Designing a minibinder against TsaE

The target is the tRNA threonylcarbamoyladenosine biosynthesis protein TsaE from a Rhodospirillaceae bacterium.

Target sequence: MNALLDLSLPNLKATRKLADTLAPLLHPGDVVTLEGCIGTGKTTFIRALLETLGCIEEVPSPTFNLLHTYELGSVTFWHFDLFRIERLSDVYELGVEDALENGICLIEWPKIMATILPTKRLELEFFYQEDCSRKVLLRCDGAWKQRLHKVGIHLNE

Starting binder sequence: MSEEEVERAYRKVLREAREGKTNSSKVSRRELRRLRPYLLEAMIEAFRELREERKRKGMSSREWRRRINQVSRFFGYLDRRAQ

Predicted structure:
């Protein structure tokens, strides 16, 4: 059974705090997936995460952005936005196999590649709330659960 | 604009991507508007060509990442210009 937790994100400060908390937990080989409707904060979270890790480059708008890389220290971050992708073969053409082997993948709209995602991943699903705030659902396996526990984030099973 | 002209514009875009352009193109705005339905396909093809070039030439990881970002910037520029 996957571990999961609901977190309220009432404002941008809360989204940034989550990014600040998660950033130091990431290791080469990790995959973070981000789901949720357009405008729910996926790219905002990614931007905050990369900024916490020292990124000074502009993180592009997701309007027409399939793949961008960021070199932060000795680690490469691969930002995929698969919203427009309709075929798994196209994901391979973007170089996803190399990305999964050589850095940290941040993948928006991961459904098209679900069959090739590593089981050891952190899943974030973003939702609107009635009051215009956001909520995020975290899902992961036991290895990620233990990492999150060490920084005070405790997921239920 | 004829199908032949669209095809020539498409090939020119791919050539410009191979050349490393990021913020300029000799393809006109009018041509790019006609190319809009094909820009996603062209971008995917540009990434495929880059991966094949890496295999053939043994491109360094740093150079490959730089080229990936050039392709992404170029197609972002083309998409904005086509609007």
């Amino acid at each position: 059974m996957n571990a999961l937790l609901d977190l309220s994100l009432p404002n941008l400060k809360a989204t940034r705090k989550l990014a600040d908390t998660l950033a130091p937990l990431l290791h080469p080989g990790d995959v973070v997936t981000l789901e949720g409707c357009i405008g729910t904060g996926k790219t905002t979270f990614i931007r905050a995460l990369l900024e916490t890790l020292g990124c000074i480059e502009e993180v592009p708008s997701p309007t027409f952005n399939l793949l961008h890389t960021y070199e932060l220290g000795s680690v490469t971050f691969w930002h995929f936005d698969l919203f427009r992708i309709e075929r798994l073969s196209d994901v391979y053409e973007l170089g996803v196999e190399d990305a999964l082997e050589n850095g940290i993948c941040l993948i928006e709209w991961p459904k098209i590649m679900a069959t090739i995602l590593p089981t050891k991943r952190l899943e974030l699903e973003f939702f609107y709330q009635e009051d215009c705030s956001r909520k995020v659902l975290l899902r992961c396996d036991g290895a990620w659960k233990q990492r999150l526990h060490k920084v005070g984030i405790h997921l239920n099973e | 604009m004829s199908e032949e002209e669209v095809e020539r514009a498409y090939r020119k875009v791919l050539r410009e991507a191979r050349e490393g352009k990021t913020n300029s193109s000799k393809v006109s705005r009018r041509e790019l508007r006609r190319l809009r339905p094909y820009l996603l396909e062209a971008m995917i093809e540009a990434f495929r060509e880059l991966r094949e070039e890496r295999k053939r030439k043994g491109m360094s990881s740093r150079e490959w990442r730089r080229r990936i970002n050039q392709v992404s910037r170029f197609f972002g520029y083309l998409d904005r210009r086509a609007q």

Every structure and outcome here is a computer's prediction, and none is a laboratory measurement.

Round 1: what does A9I + L40T + W64Y do to the starting binder?

Prediction: binding is greatly improved, and this design becomes the incumbent. Binder Leu40 rests against target Phe64, Leu66 and Arg84, which Thr40 only grazes. Binder Tyr64 likewise sits more loosely by target Trp78 and Asp98 than tryptophan does, and position 9 stays off the interface. These lighter contacts do not explain the gain.

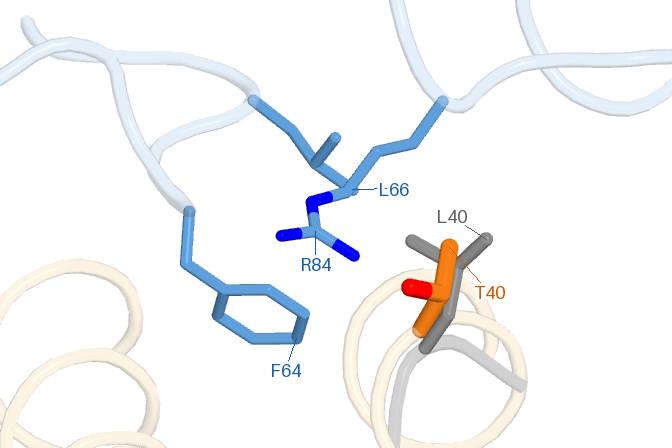
L40T beside target Phe64, Leu66 and Arg84, with the old side chain gray, the new one orange and target residues blue. Only one of the repeated predictions is pictured each time, with dashes for its possible hydrogen bonds; the text goes by what most predictions agree on, which may be fewer bonds.

Round 2: how does the incumbent take R51K + S72Y?

Prediction: binding is sharply reduced, so the incumbent stays. Binder Arg51 forms a salt bridge with target Glu93, whereas lysine bonds to the backbone of target Tyr92. Binder Ser72 hydrogen-bonds to the backbone of target Leu67, while tyrosine instead leans on target Pro60, Asn65 and His68. The ring may be too bulky for this spot.

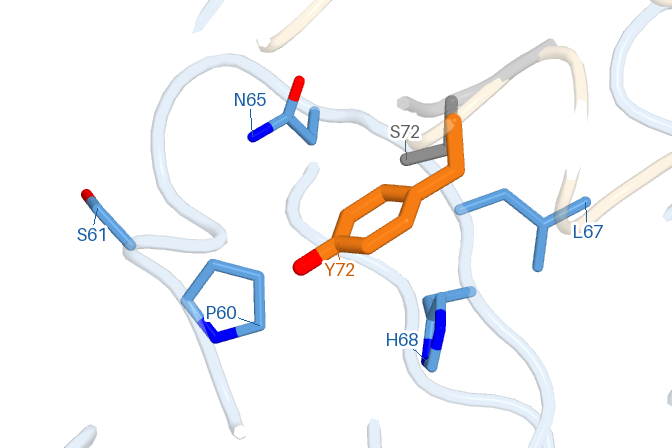
S72Y with target Pro60, Asn65, Leu67 and His68.

Round 3: what comes of I44V + R65K + R73L + G76E?

Prediction: binding is essentially unchanged, and the mutations are not kept. Binder Lys65 preserves arginine's salt bridge to target Glu71. The binder's Val44 loses target Ile85 and its Leu73 loses target His68, while its Glu76 gains a hydrogen bond to target Asn65. These shifts may cancel, or each may matter little.

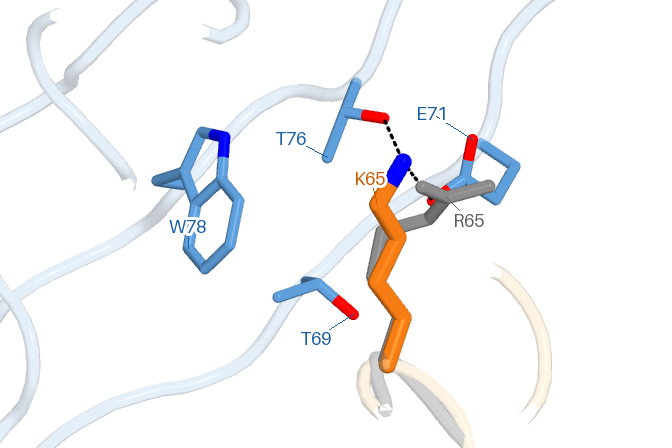
R65K near target Glu71, Thr76 and Trp78.

Round 4: what about L39I + R51Y + N69Y + D79L?

Prediction: binding is greatly reduced, and the variant is dropped. It cannot be placed reliably on the target, so only the old contacts are known. Binder Leu39 and Asp79 touch target Phe64, binder Arg51 pairs with target Glu93, and binder Asn69 hydrogen-bonds to target Thr69. Disturbing these separate patches together is probably too much.

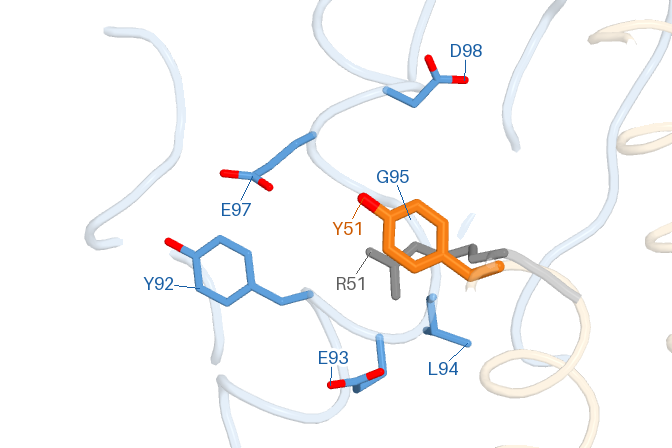
R51Y with target Tyr92, Glu93, Gly95 and Asp98.

Round 5: how does R48Y + R51Y fare?

Prediction: a large reduction in binding leaves the incumbent in place. Binder Tyr48 lies against target Glu93 as arginine does, but binder Tyr51 touches only target Gly95, and the salt bridge to Glu93 disappears. Removing two positive charges beside this acidic stretch of the target is a likely cause.

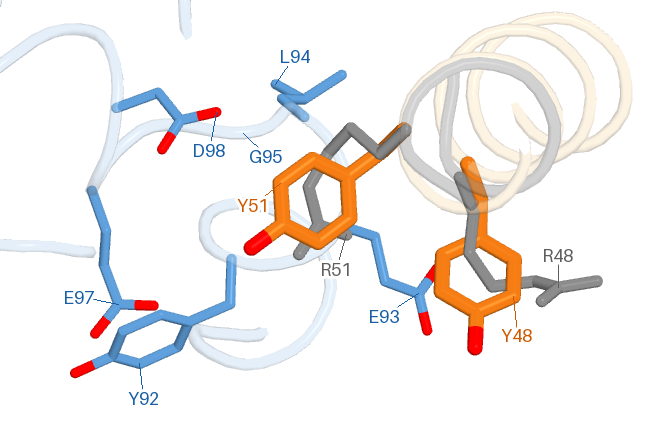
R48Y and R51Y by target Glu93, Gly95, Glu97 and Asp98.

Round 6: what happens with R51D + I68Q + N69Y?

Prediction: binding is severely reduced, and nothing is kept. With no trustworthy bound structure, the clues come from the incumbent. The mutations reverse the charge facing target Glu93, put a polar group where binder Ile68 meets target Leu67 and Trp78, and remove the amide that bonds to target Thr69. Any of these could hurt.

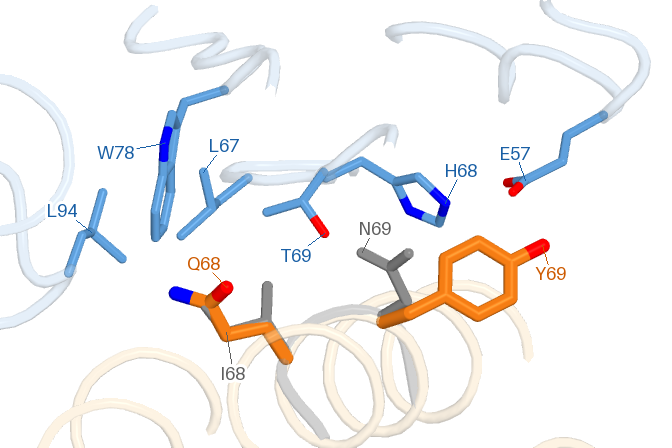
I68Q and N69Y, with the variant laid onto the earlier design's pose, near target Leu67, His68, Thr69 and Trp78.

Round 7: where does L39K + M43L + N69D + S72I lead?

Prediction: to much reduced binding, so the incumbent holds. The variant's position on the target is uncertain. In the incumbent, Leu39 and Met43 cover target Phe64, while Asn69 and Ser72 bond to the backbone of a target strand. Adding charge to the greasy patch while altering those polar anchors plausibly upsets both.

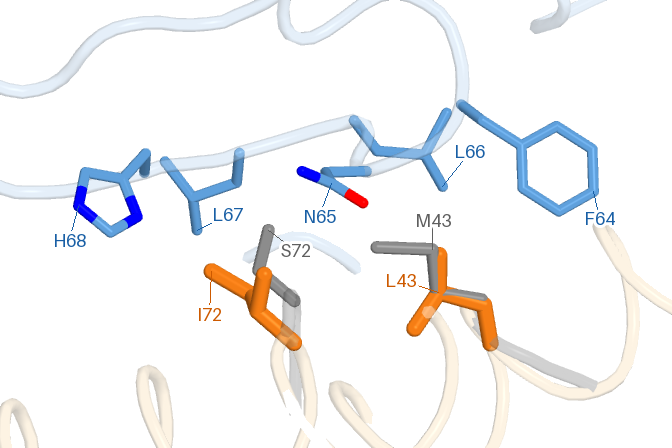
S72I and M43L with target Phe64, Leu66, Leu67 and His68.

Round 8: what is the effect of T40V + M43K + D79Y?

Prediction: binding is strongly reduced, and the set is discarded. Binder Met43 lies on target Phe64 and Leu66. Lysine keeps Leu66 but trades the Phe64 packing for backbone hydrogen bonds, and binder Leu39 also loses that ring. Binder Val40 meets target Arg84, and binder Tyr79 stays on target Phe64. A charge in this hydrophobic patch is the main suspect, though it is not tested alone.

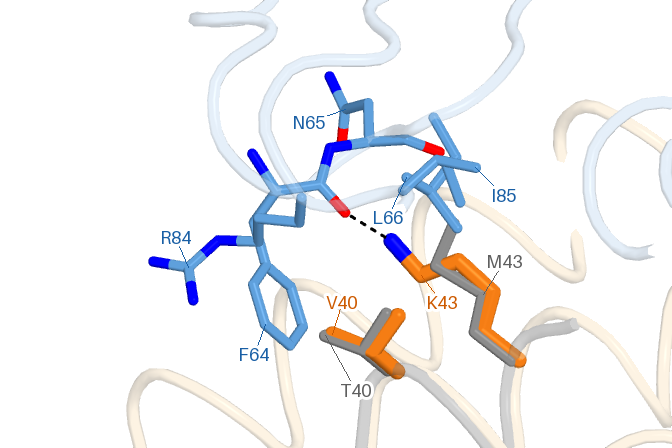
M43K and T40V beside target Phe64, Asn65, Leu66 and Arg84.

Round 9: how does L39F + R65Y + N69S compare with the incumbent?

Prediction: binding is reduced by a wide margin, so none of it carries forward. Binder Phe39 still reaches target Phe64. However, binder Tyr65 cannot make arginine's salt bridge with target Glu71, and the short binder Ser69 only brushes target Thr69, without asparagine's hydrogen bonds. The missing polar links probably account for the drop.

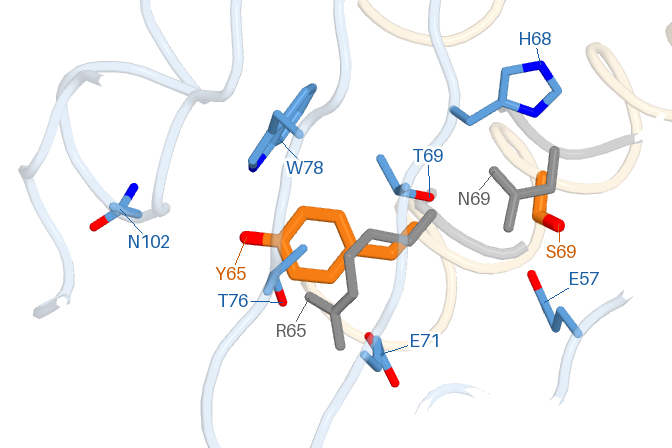
R65Y and N69S with target His68, Thr69, Glu71 and Trp78.

Round 10: what does E7R + S61G bring?

Prediction: improved binding, and both mutations join the incumbent. Position 7 is in the binder's first helix and position 61 in its third, and neither holds a lasting contact with the target before or after. An effect on overall charge or helix shape is possible, but the contacts give no explanation.

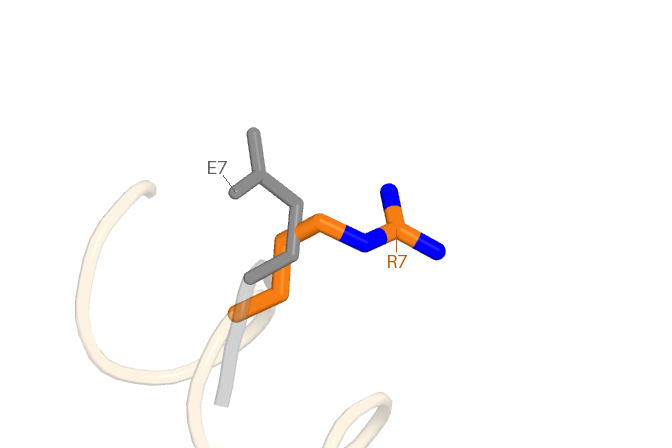
E7R, with no target residue near enough to draw.

Round 11: what follows from N69Y + F75V?

Prediction: binding is heavily reduced, and the pair is rejected. Binder Tyr69 stays against target His68 but gives up the hydrogen bonds to target Thr69. Binder Phe75 presses on target Phe64, which the smaller valine hardly reaches, and binder Met43 loses that ring too. Both the polar anchor and the hydrophobic cluster seem to suffer.

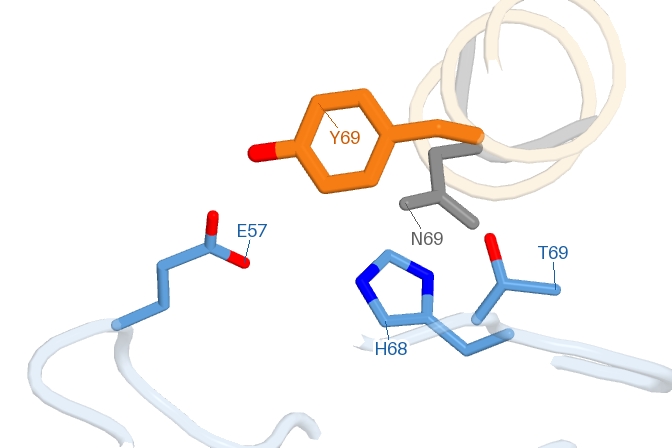
N69Y near target Glu57, His68 and Thr69.

Round 12: how does the binder respond to T40F + F47L + E52K + S72I?

Prediction: with greatly reduced binding, so the incumbent remains. Binder Phe40 gains packing on target Phe64, Leu66, Arg84 and Ile85. Yet binder Leu47 loses phenylalanine's snug fit on target Leu67 and Leu94, and the side chain of binder Ile72 cannot hydrogen-bond to the target backbone. Position 52 stays out of contact. Extra packing at one site evidently does not guarantee a better interface.

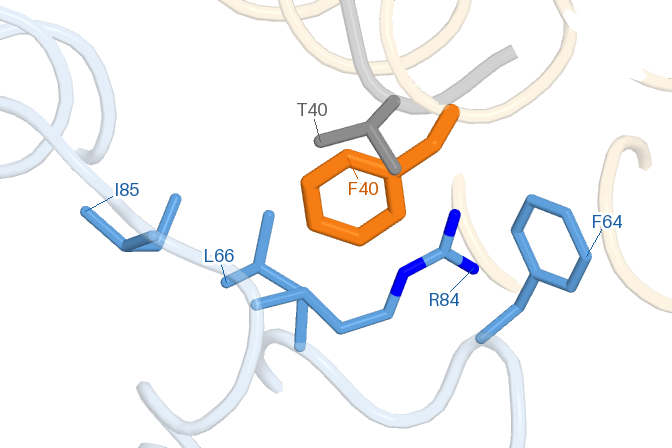
T40F among target Phe64, Leu66, Arg84 and Ile85.

Round 13: what about R51L + R65N + R73N + D79Y?

Prediction: binding is reduced, and the variant is set aside. Binder Arg51, Arg65 and Arg73 form salt bridges with target Glu93, Glu71 and Glu57 respectively, and the neutral replacements lose them. Binder Asn65 does hydrogen-bond to target Glu71 and Thr76, perhaps softening the loss, while binder Tyr79 keeps contact with target Phe64.

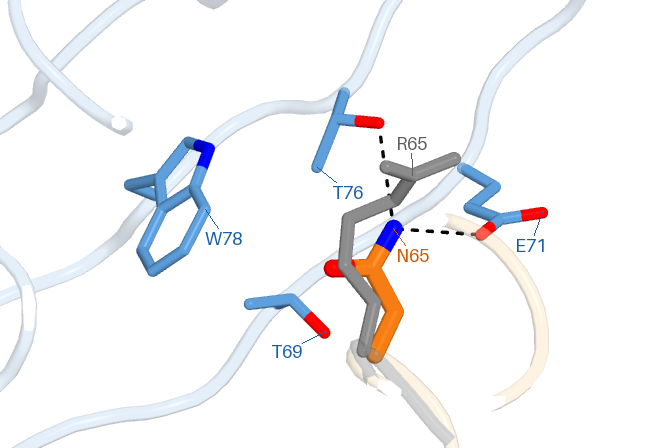
R65N with target Thr69, Glu71, Thr76 and Trp78.

Round 14: what does Y64H + N69H do?

Prediction: binding is steeply reduced, and neither mutation is kept. Binder His64 loses even tyrosine's light contact around target Trp78. Binder His69 only skims target Thr69, with no hydrogen bond, suggesting that polarity alone cannot replace asparagine's geometry. The salt bridge from binder Arg54 to target Asp98 also goes.

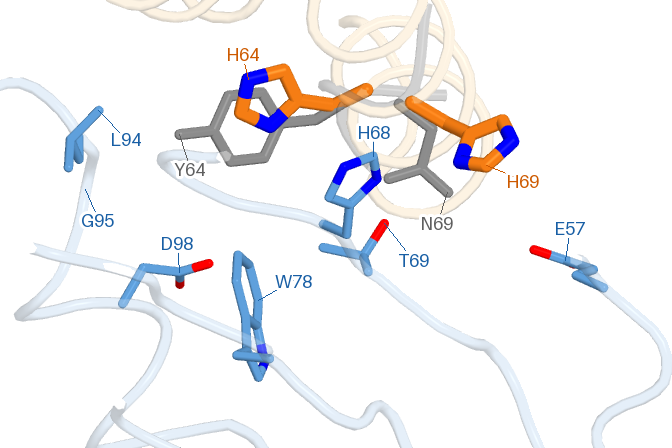
N69H and Y64H near target His68, Thr69, Trp78 and Asp98.

Round 15: how does A17V + R36K + V71I + D79Y fare?

Prediction: binding is improved, and all four mutations enter the incumbent. Binder Tyr79 covers target Thr63 as well as Phe64, where aspartate meets only the latter, and binder Tyr64 now settles onto target Trp78. The other three mutated sites make no stable target contact. An aromatic ring plausibly suits this target loop, but D79Y also appears in two losing sets and cannot take sole credit.

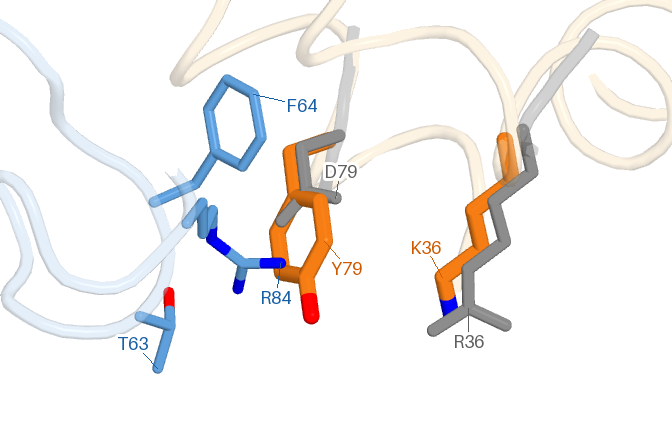
D79Y and R36K with target Thr63, Phe64 and Arg84.

Round 16: what comes of L39W + T40V?

Prediction: reduced binding, so the incumbent stands. Despite its size, binder Trp39 makes less contact with target Phe64 than leucine does, and binder Phe75 loses that ring. Binder Val40 gains packing on target Arg84, while binder Ile44 shifts from target Ile85 to Leu94. Tryptophan may be too large for the cluster.

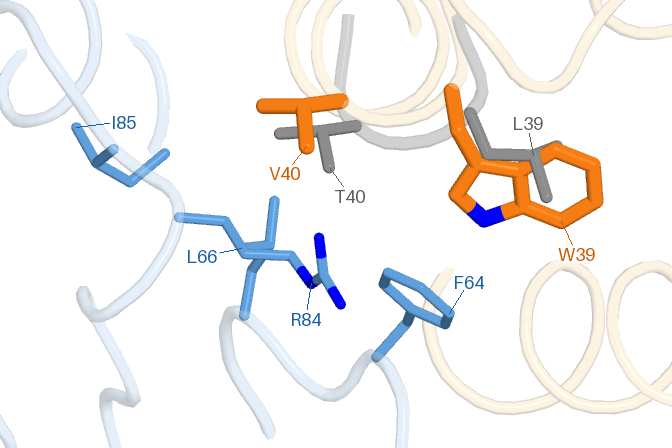
T40V and L39W beside target Phe64, Leu66, Arg84 and Ile85.

Round 17: what happens with V17A + T40L + Y64W + Y79D?

Prediction: binding is greatly reduced, and these returns to the starting residues are dropped. Binder Leu40 and Trp64 regain their fuller contacts, but binder Asp79 loses target Thr63, and binder Ser72 loses hydrogen bonds to target Asn65 and His68. The result supports the incumbent's four residues as a group without separating them.

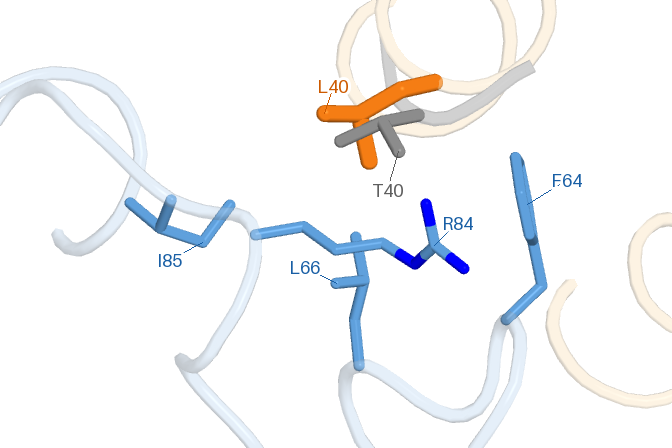
T40L with target Phe64, Leu66, Arg84 and Ile85.

Round 18: what is the effect of R48D + Y79L?

Prediction: binding is sharply reduced, and the pair is discarded. Binder Asp48 places a negative charge beside target Glu93, where arginine offers a positive one, and binder Arg51 loses its salt bridge there. Binder Leu79 keeps target Phe64 but not Thr63. Repulsion probably contributes, perhaps along with the thinner packing.

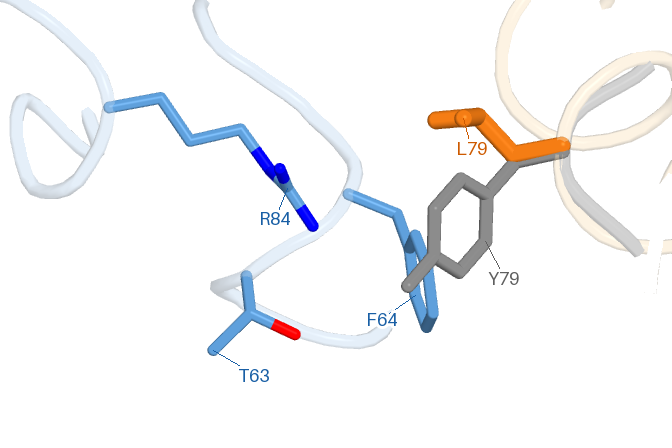
Y79L near target Thr63, Phe64 and Arg84.

The best design overall is the incumbent from round 15, carrying E7R + A9I + A17V + R36K + L40T + S61G + W64Y + V71I + D79Y. Its predicted binding is greatly improved over the start, and its interface is modelled with confidence.

Final binder sequence: MSEEEVRRIYRKVLREVREGKTNSSKVSRRELRRLKPYLTEAMIEAFRELREERKRKGMSGREYRRRINQISRFFGYLYRRAQ

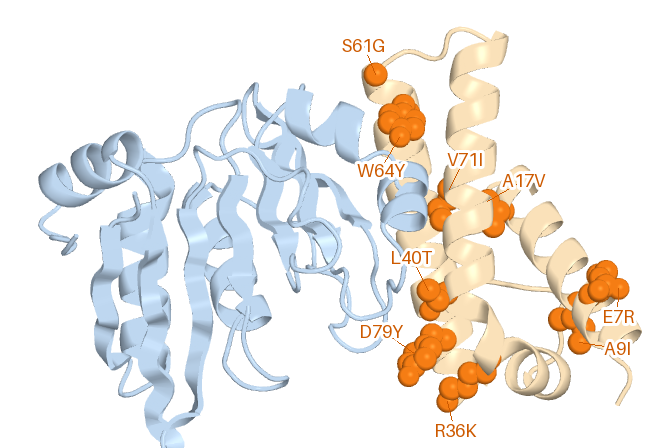
The whole final complex, with the target pale blue, the binder pale orange and side chains that differ from the start as orange spheres.

The predictions favor a binder whose second and third helices combine hydrophobic packing with well-placed polar groups. Target Phe64 is best surrounded by nonpolar and aromatic side chains, here binder Leu39, Met43, Phe75 and Tyr79. Binder Ile44, Phe47 and Ile68 extend that packing across target Ile85, Leu94, Leu67 and Trp78. Larger is not reliably better: the leading design has threonine at binder position 40 and tyrosine at 64, both smaller than the residues they replace.

Along the target strand from Leu67 to Thr69, the predictions favor the compact hydrogen-bonding side chains of binder Asn69 and Ser72. Every variant that replaces either has greatly reduced predicted binding. The target's acidic residues call for positive partners: binder Arg48 and Arg51 at target Glu93, binder Arg54 at target Asp98, and arginine or lysine at binder position 65 for target Glu71. Binder Arg73, paired with target Glu57, appears more negotiable.

The changes to avoid, on these predictions, are lysine at binder positions 39 and 43, smaller side chains at 47 and 75, bulk at 72, any substitution at 69, and neutral or acidic replacements for the arginines facing target Glu93. Since every round changes several residues at once, each preference is an inference from combinations of mutations.